The target is a MoaD/ThiS family protein from Saprospiraceae, a relative of the small sulfur carriers that share the ubiquitin fold. The site considered here poses a mixed chemical problem. Exposed strands offer aromatic and aliphatic side chains that want to be covered by something greasy, while arginines and a cluster of acids sit close by and want partners of opposite charge. A binder has to satisfy both without burying a charge unpaired. Every structure and every binding effect described below is computed, not measured, and whether any of these designs binds in reality is unknown.

Target sequence: MITIFIPTPLRRFTSDKSSVIVAARNVTEAIRQLITSHPSLSPYIYDESELIRKHVRIYLGEEDIREKQGTDTLLKDGDELSIIPAIAGGSGLVN

Starting binder, an 89-residue helical minibinder: SKRLRELVNTIIGAYDNYLKPVFADNKKMQKYIGLIKQGPGSGELKKLLKLALKEAKAPKASAPDQKAALRIAKRPIRKAIEQIEKEQQ

Predicted structure:
């Protein structure tokens, strides 16, 4: 079983829960299970092609999955995923 | 640099999406994050990141999502400081 932490602004779509628990073998399956259970999350996580949005980061524990196998990254029982929508083009960027 | 911008965006993302309650009573951290969002020059950004890292080591986050977000935020803070120092050489 995998714990997926939900960003605070999106908890209105998960009955105010901070996490959703899914059965999944990799990140792709985990996100699919999340969206299947909570379809209103889809526009905030997937683009129109059902690929993870460019400005959404996913962490396995402390590690960005981009530093691993991306959405093919394998998961094991007790793993924790964090969804972090990043603000694209935000004014806080360093020159 | 592109890498520095990605690191800063991760820090802001973790704060905005999970950590605001953790720092609700920490006016220093709120100030530092606000100033980081304004896009300061690299010298000021480094000072703010060091101050934010100090505040991030102190809180007692008990909720699992908050604990995970703190761990996620601390690493890119350290990496961003290192990146600025490398670019200043």

Two binder helices make the starting contacts. On helix 1, Thr10 packs on target Tyr59. Asn17 packs on target Pro7 and Pro85, hydrogen-bonds through its side chain to the backbone of Pro85, and pairs through its own backbone with target Thr8. Tyr18 packs on target Phe5, Ile6, Pro7 and Ile83 and hydrogen-bonds to the backbone of Phe5 and Ile83. On helix 4, Pro64, Asp65 and Ala68 lie against target Phe5, and Asp65 also forms a salt bridge with target Arg11. Further along, Arg71 packs on target Glu62, Ile72 on target Tyr59 and Ile84, and Lys79 forms a salt bridge with target Glu67.

The first mutant combines Gln38→Asn + Asp65→Ile. Under this variant, interaction with the target is predicted to be strongly disfavoured, and the starting design remains the running best. Binder Gln38, on helix 2, has no lasting target contact, whereas Asp65 packs on target Phe5 and pairs with target Arg11. The model no longer places the mutant reliably, so there are no new contacts to read. Isoleucine cannot offer Arg11 a negative charge, which may be why the complex suffers, although the two edits are not separated here.

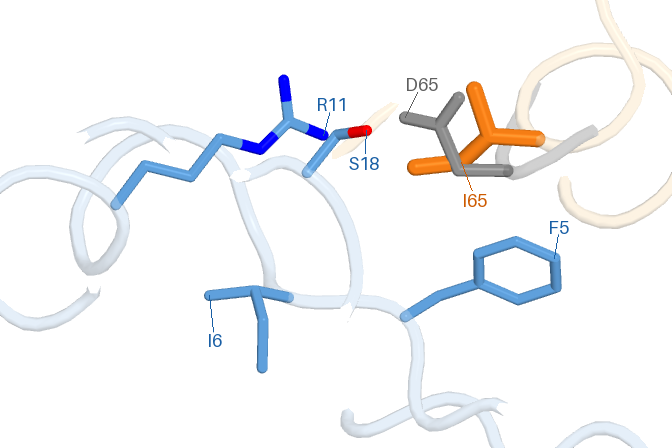
Close-up of Asp65→Ile, with the old side chain gray, the new one orange, and target residues Phe5, Ile6, Arg11 and Ser18 blue. Throughout, dashed lines are the polar contacts of just the one model drawn; the text goes by what most predictions agree on, which may be fewer bonds.

The next mutant carries Pro64→Gln + Asp65→Glu, both on helix 4. In this model, the pair appears to leave the binder no better or worse at binding the target, and neither edit is kept. Gln64 still packs on target Phe5, as Pro64 did. Glu65 keeps the packing on Phe5 and the salt bridge with target Arg11, and adds packing and a hydrogen bond to target Ser18. The retained acid probably accounts for the tolerance; the extra Ser18 contacts bring no visible predicted gain.

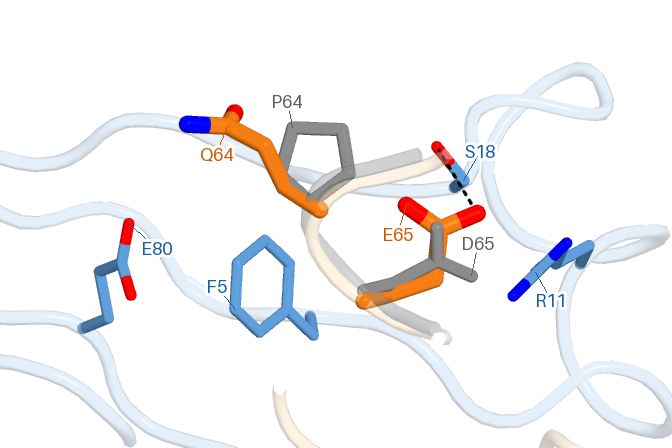
Close-up of Asp65→Glu and Pro64→Gln, with target residues Phe5, Arg11, Ser18 and Glu80.

Helix 1 changes in the mutant Thr10→Val + Tyr18→Glu. The pair seems to diminish predicted affinity, by a large margin, so the running best stands. In that design Thr10 packs on target Tyr59, while Tyr18 packs among target Phe5, Ile6, Pro7 and Ile83 and hydrogen-bonds to the backbone of Phe5 and Ile83. With both edits in place the predicted pose is unreliable. A charged glutamate is a poor substitute for an aromatic ring in such greasy surroundings, a likely reason for the fall, but the share owed to Val10 cannot be told.

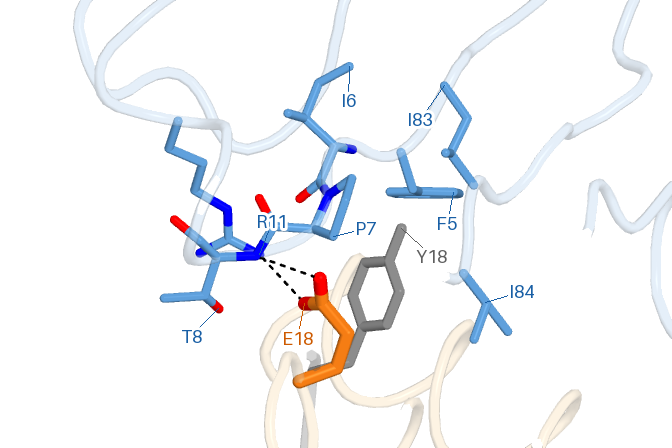
Close-up of Tyr18→Glu, with target residues Phe5, Ile6, Pro7, Thr8, Arg11, Ile83 and Ile84.

Glu82→Ala falls near the end of helix 4. Per the model, binding after this edit, relative to the running best, moves neither up nor down, and the edit is dropped. Neither Glu82 nor Ala82 holds a lasting contact with the target, which fits the flat result. Binder Thr10 gains a hydrogen bond to target Tyr59 in this model, but without a discernible benefit.

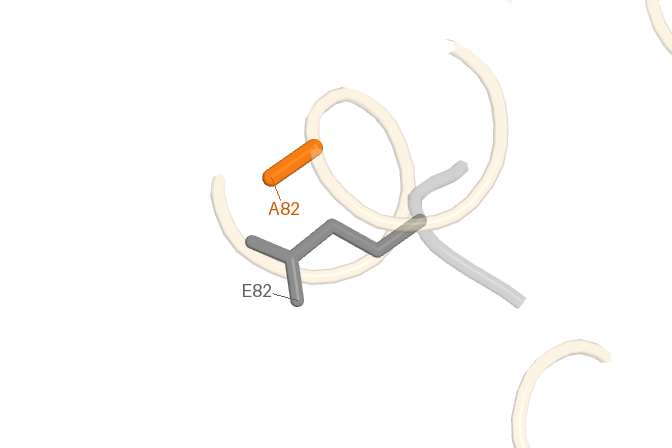
Close-up of Glu82→Ala, where no target residue is close enough to be drawn.

Tyr18→Met tests the helix 1 tyrosine alone. Owing to this edit, the predicted complex weakens greatly, and the running best is unchanged. Tyrosine packs on target Phe5, Ile6, Pro7 and Ile83 while hydrogen-bonding to the backbone of Phe5 and Ile83; with methionine the model finds no dependable arrangement. Methionine is greasy but has neither the ring nor the hydroxyl, so hydrophobicity by itself is probably not enough here.

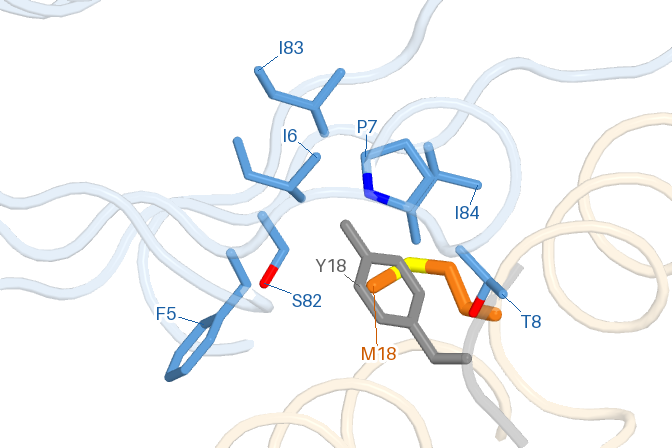
Close-up of Tyr18→Met, with target residues Phe5, Ile6, Pro7, Thr8, Ser82, Ile83 and Ile84.

Glu6→Ala + Ile36→Met joins a helix 1 edit to a helix 2 edit. Under this variant, interaction with the target is predicted to be unaffected, and neither change is carried forward. Glu6 makes only a marginal contact with target Arg57, and Ala6 does much the same. Residue 36 has no lasting target contact as either isoleucine or methionine. With so little at stake at either position, a level outcome is unsurprising.

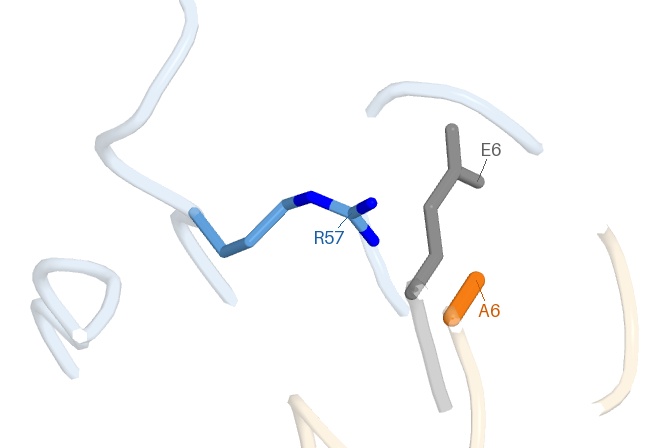
Close-up of Glu6→Ala, with target residue Arg57.

Gln38→Met returns to helix 2. In this model, the edit appears to leave the binder no better or worse at binding the target, so glutamine stays. Neither side chain settles against the target, and swapping a polar group for a greasy one therefore changes little.

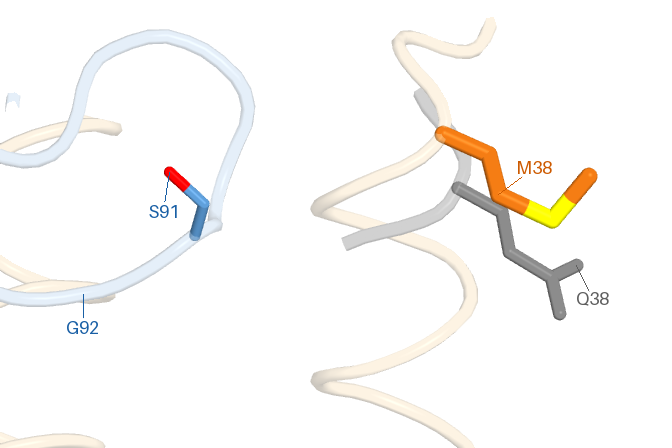
Close-up of Gln38→Met, with target residues Ser91 and Gly92.

Ile36→Ser puts a small polar residue on the same helix. The edit seems to leave predicted affinity intact, and it is not kept. Position 36 has no lasting target contact before or after. Elsewhere, the packing of binder Thr10 on target Tyr59 and of binder Arg71 on target Glu62 is lost in the model, and the contacts do not explain why these losses carry no visible cost.

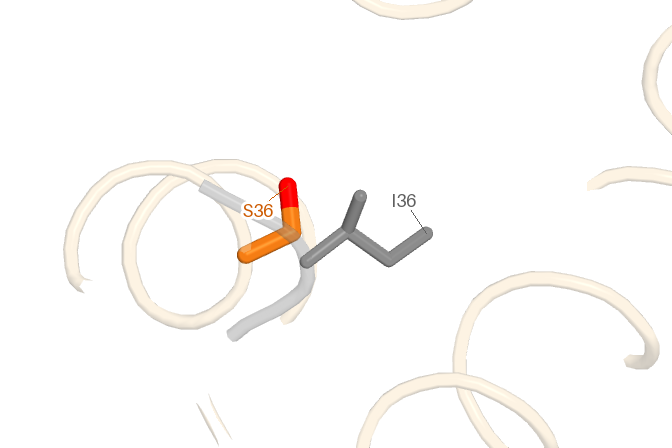
Close-up of Ile36→Ser, where no target residue is close enough to be drawn.

Arg71→Trp changes a helix 4 residue beside the target's acids. Per the model, binding after this edit, relative to the running best, moves sharply downward, and arginine is retained. Arg71 packs on target Glu62; with tryptophan no trustworthy pose emerges. Tryptophan is large and uncharged, so it probably suits this acidic neighborhood less well than a positive side chain does.

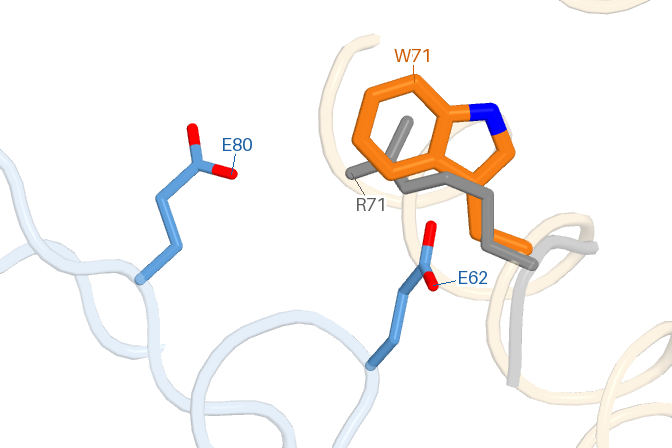
Close-up of Arg71→Trp, with target residues Glu62 and Glu80.

Tyr18→Asp places a short acid at the helix 1 tyrosine position. Owing to this edit, the predicted complex weakens greatly, and the running best again stands. The packing on target Phe5, Ile6, Pro7 and Ile83 and the hydrogen bonds to the backbone of Phe5 and Ile83 have no reliable replacement in the model. Aspartate brings charge without a ring, a plausible reason for its failure in a largely nonpolar setting.

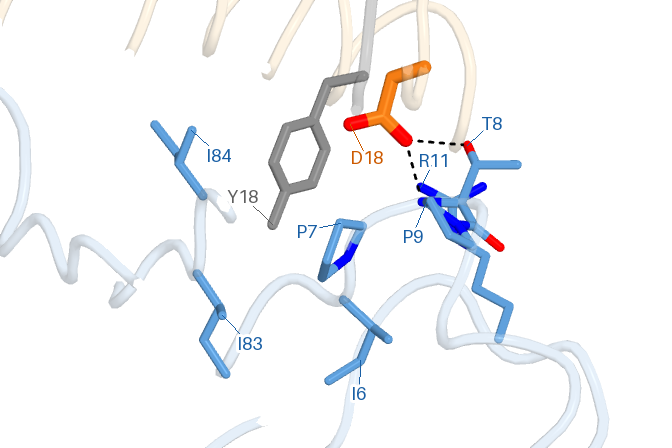
Close-up of Tyr18→Asp, with target residues Ile6, Pro7, Thr8, Pro9, Arg11, Ile83 and Ile84.

Pro59→Ala + Lys79→Ile pairs a loop edit with one on helix 4. Under this variant, interaction with the target is predicted to be favoured, and both edits enter the running best. Residue 59 has no lasting target contact either way. Lys79 forms a salt bridge with target Glu67, which Ile79 gives up without finding a steady contact of its own. The contacts therefore do not explain the gain, nor can it be assigned to one edit; they show only that this salt bridge is dispensable in the pair.

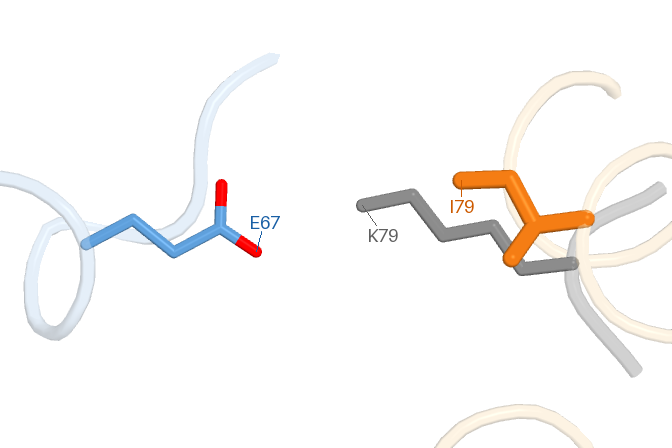
Close-up of Lys79→Ile, with target residue Glu67.

Asn17→Ser is made on that improved design. In this model, the edit appears to leave the binder better at binding the target, and serine is carried forward. Asn17 packs on target Pro7 and Pro85 and hydrogen-bonds through its side chain to the backbone of Pro85. Ser17 loses both Pro85 contacts but keeps the packing on Pro7 and the backbone hydrogen bonds with target Thr8. Perhaps the smaller polar side chain sits more easily at this close contact, though the contact list alone would not have predicted a gain.

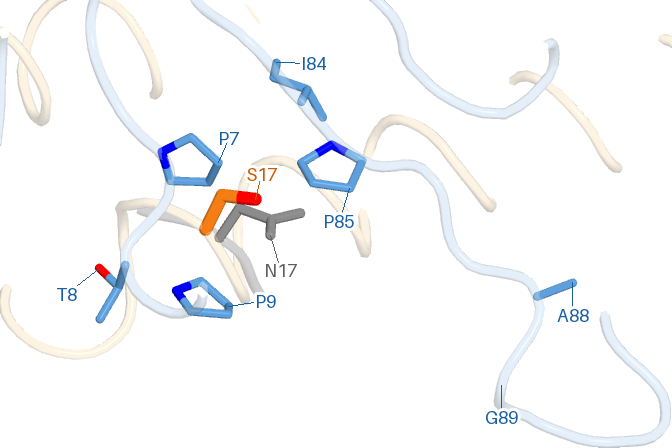
Close-up of Asn17→Ser, with target residues Pro7, Thr8, Pro9, Ile84, Pro85, Ala88 and Gly89.

Ser42→Glu lies on helix 3. The edit seems to leave predicted affinity intact, so serine remains. Neither residue reaches the target in any lasting way, and the added negative charge has no evident partner or opponent there.

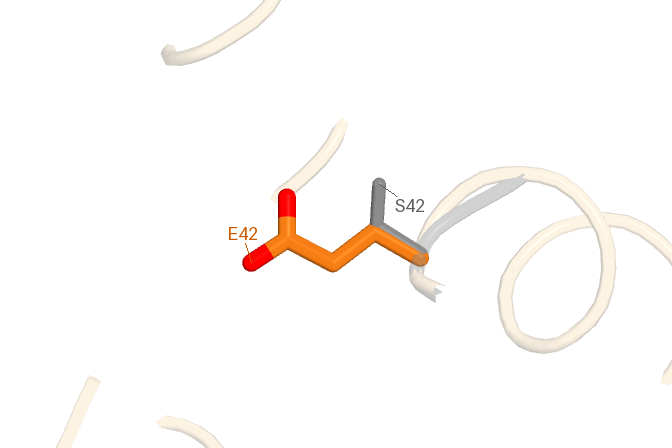
Close-up of Ser42→Glu, where no target residue is close enough to be drawn.

Thr10→Ile changes the helix 1 residue that faces target Tyr59. Per the model, binding after this edit, relative to the running best, moves upward, and isoleucine is kept. Thr10 packs on Tyr59 alone, while Ile10 packs on both Tyr59 and target Arg57. The larger, greasier side chain probably covers more of this patch.

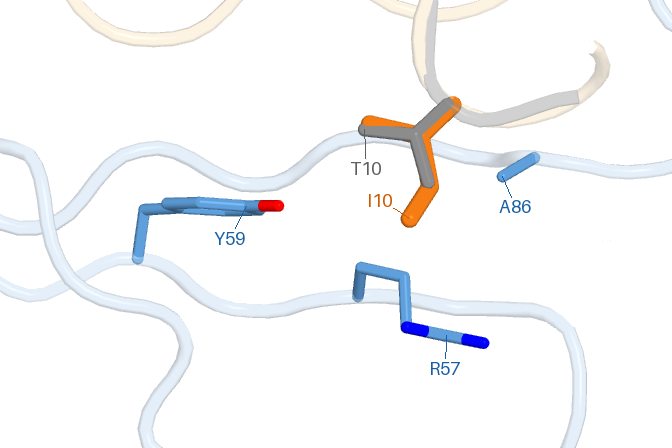
Close-up of Thr10→Ile, with target residues Arg57, Tyr59 and Ala86.

Ser17→Ile + Tyr18→Ala alters two neighbors on helix 1. Owing to these edits, the predicted complex weakens greatly, and both are rejected. Ser17 packs on target Pro7 and bonds through its backbone with target Thr8; Tyr18 supplies its usual packing and hydrogen bonds around target Phe5 and Ile83. The double mutant has no dependable pose. Alanine is too small to replace the tyrosine ring, which probably contributes, but the effect of Ile17 remains unresolved.

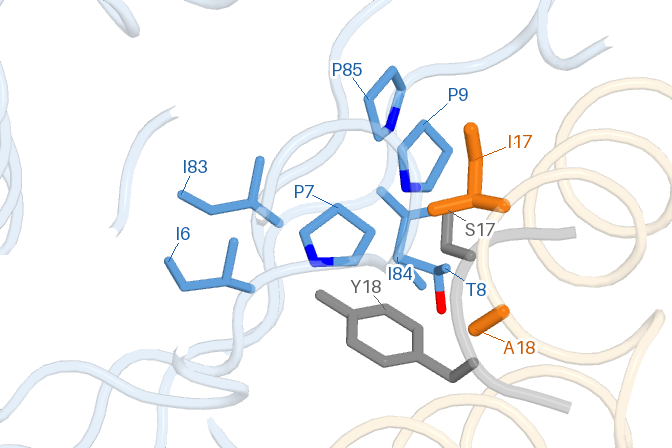
Close-up of Ser17→Ile and Tyr18→Ala, with target residues Ile6, Pro7, Thr8, Pro9, Ile83, Ile84 and Pro85.

Ala63→Pro sits in the loop before helix 4. Under this variant, interaction with the target is predicted to be unaffected, and alanine stays. Neither residue has a lasting target contact, consistent with the lack of change.

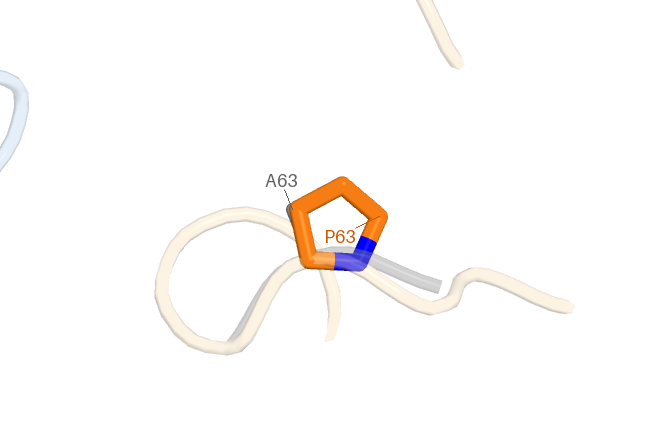
Close-up of Ala63→Pro, where no target residue is close enough to be drawn.

Lys37→Arg exchanges one positive side chain for another on helix 2. In this model, the edit appears to leave the binder no better or worse at binding the target, and lysine is retained. Neither version makes a steady contact, and the charge is the same, so little should change.

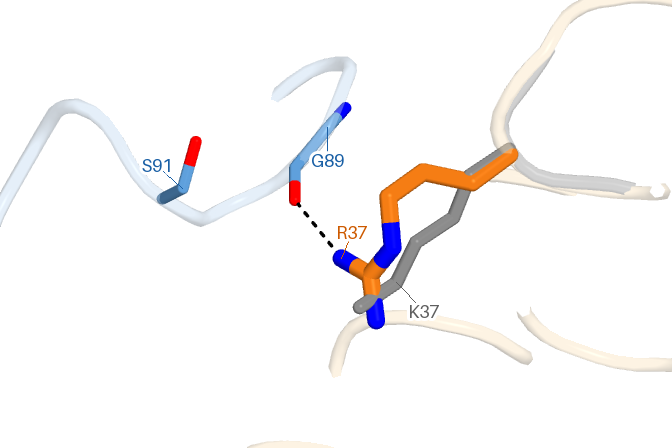
Close-up of Lys37→Arg, with target residues Gly89 and Ser91.

Pro76→Val falls on helix 4. The edit seems to enhance predicted affinity, and valine joins the running best. Pro76 has no lasting target contact, whereas Val76 packs on target Tyr59. Nearby, binder Arg75 trades a salt bridge with target Glu67 for packing on target Glu62. The new nonpolar contact with an aromatic ring is a reasonable source of the gain, though the shift of Arg75 may matter too.

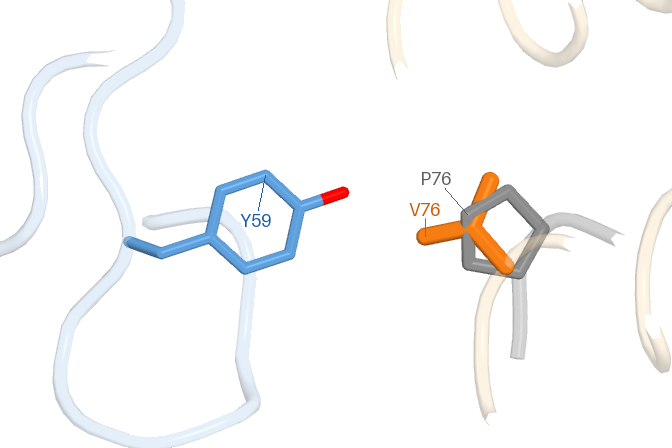
Close-up of Pro76→Val, with target residue Tyr59.

Asn9→Asp changes a polar helix 1 side chain to an acid of similar size. Per the model, binding after this edit, relative to the running best, moves neither up nor down, and asparagine remains. Asn9 packs on target Ala86 and Ile87; Asp9 keeps only the Ala86 contact. That small loss does not register in the prediction.

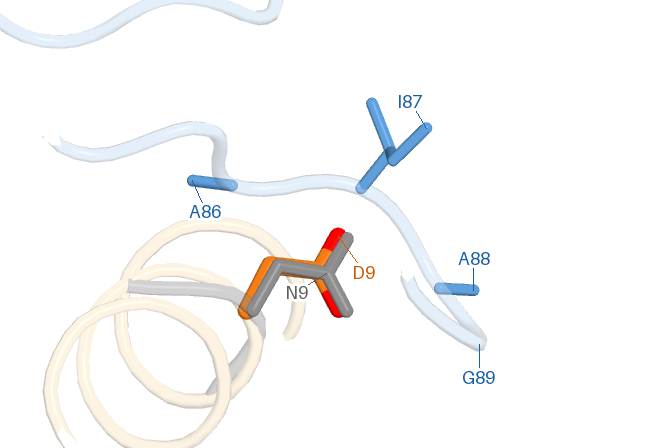
Close-up of Asn9→Asp, with target residues Ala86, Ile87, Ala88 and Gly89.

The overall best is therefore the design carrying Pro59→Ala, Lys79→Ile, Asn17→Ser, Thr10→Ile and Pro76→Val. It is predicted to bind far better than the starting binder, with a confidently modelled interface.

Final binder: SKRLRELVNIIIGAYDSYLKPVFADNKKMQKYIGLIKQGPGSGELKKLLKLALKEAKAAKASAPDQKAALRIAKRVIRIAIEQIEKEQQ

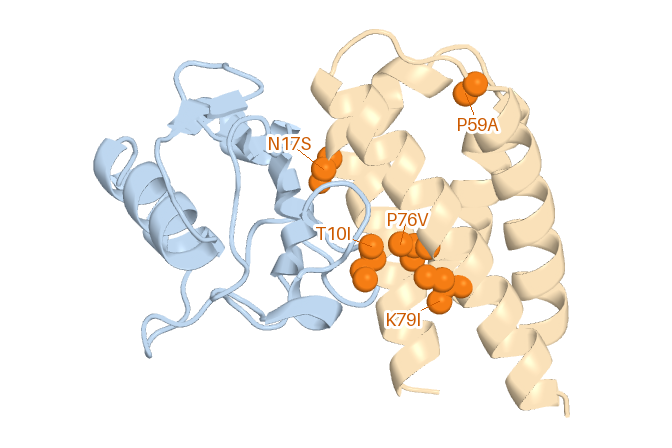
The whole final complex, with the target pale blue, the binder pale orange, and the side chains that differ from the start shown as orange spheres.

What the predictions favor is a binder that anchors itself with one aromatic residue, covers target Tyr59 with aliphatic ones, and answers the nearby charges. Binder position 18 is the clearest case: tyrosine packs on target Phe5, Ile6, Pro7 and Ile83 and hydrogen-bonds to the strand backbone. Methionine and aspartate each fail there alone, and glutamate and alanine fail in company with other edits. Around target Tyr59, isoleucine at binder position 10 and valine at 76 both improve the prediction, alongside Ile72, which is never varied. Valine at 10 was seen only beside a damaging tyrosine replacement, so it remains unjudged.

Charge matters at two binder positions. An acid at 65 can pair with target Arg11: glutamate is tolerated there, while isoleucine appears only in a failed double mutant. Arginine at 71 suits the acidic patch, forming salt bridges with target Glu62 and Glu80 in the final model, and tryptophan is strongly disfavoured. Not every salt bridge is worth protecting, however, since the one from Lys79 to target Glu67 disappears in a mutant that improves. At position 17, beside target Pro7 and Thr8, a small polar serine is preferred to asparagine; isoleucine is a risk, but not one tested alone.

Binder positions 36, 37, 38, 42, 63 and 82 make no lasting target contact, and the edits that avoid the main interface leave the prediction level. The predictions thus favor keeping Tyr18, Arg71 and an acid at 65, adding aliphatic cover over target Tyr59, and avoiding charged or undersized replacements for the anchoring tyrosine.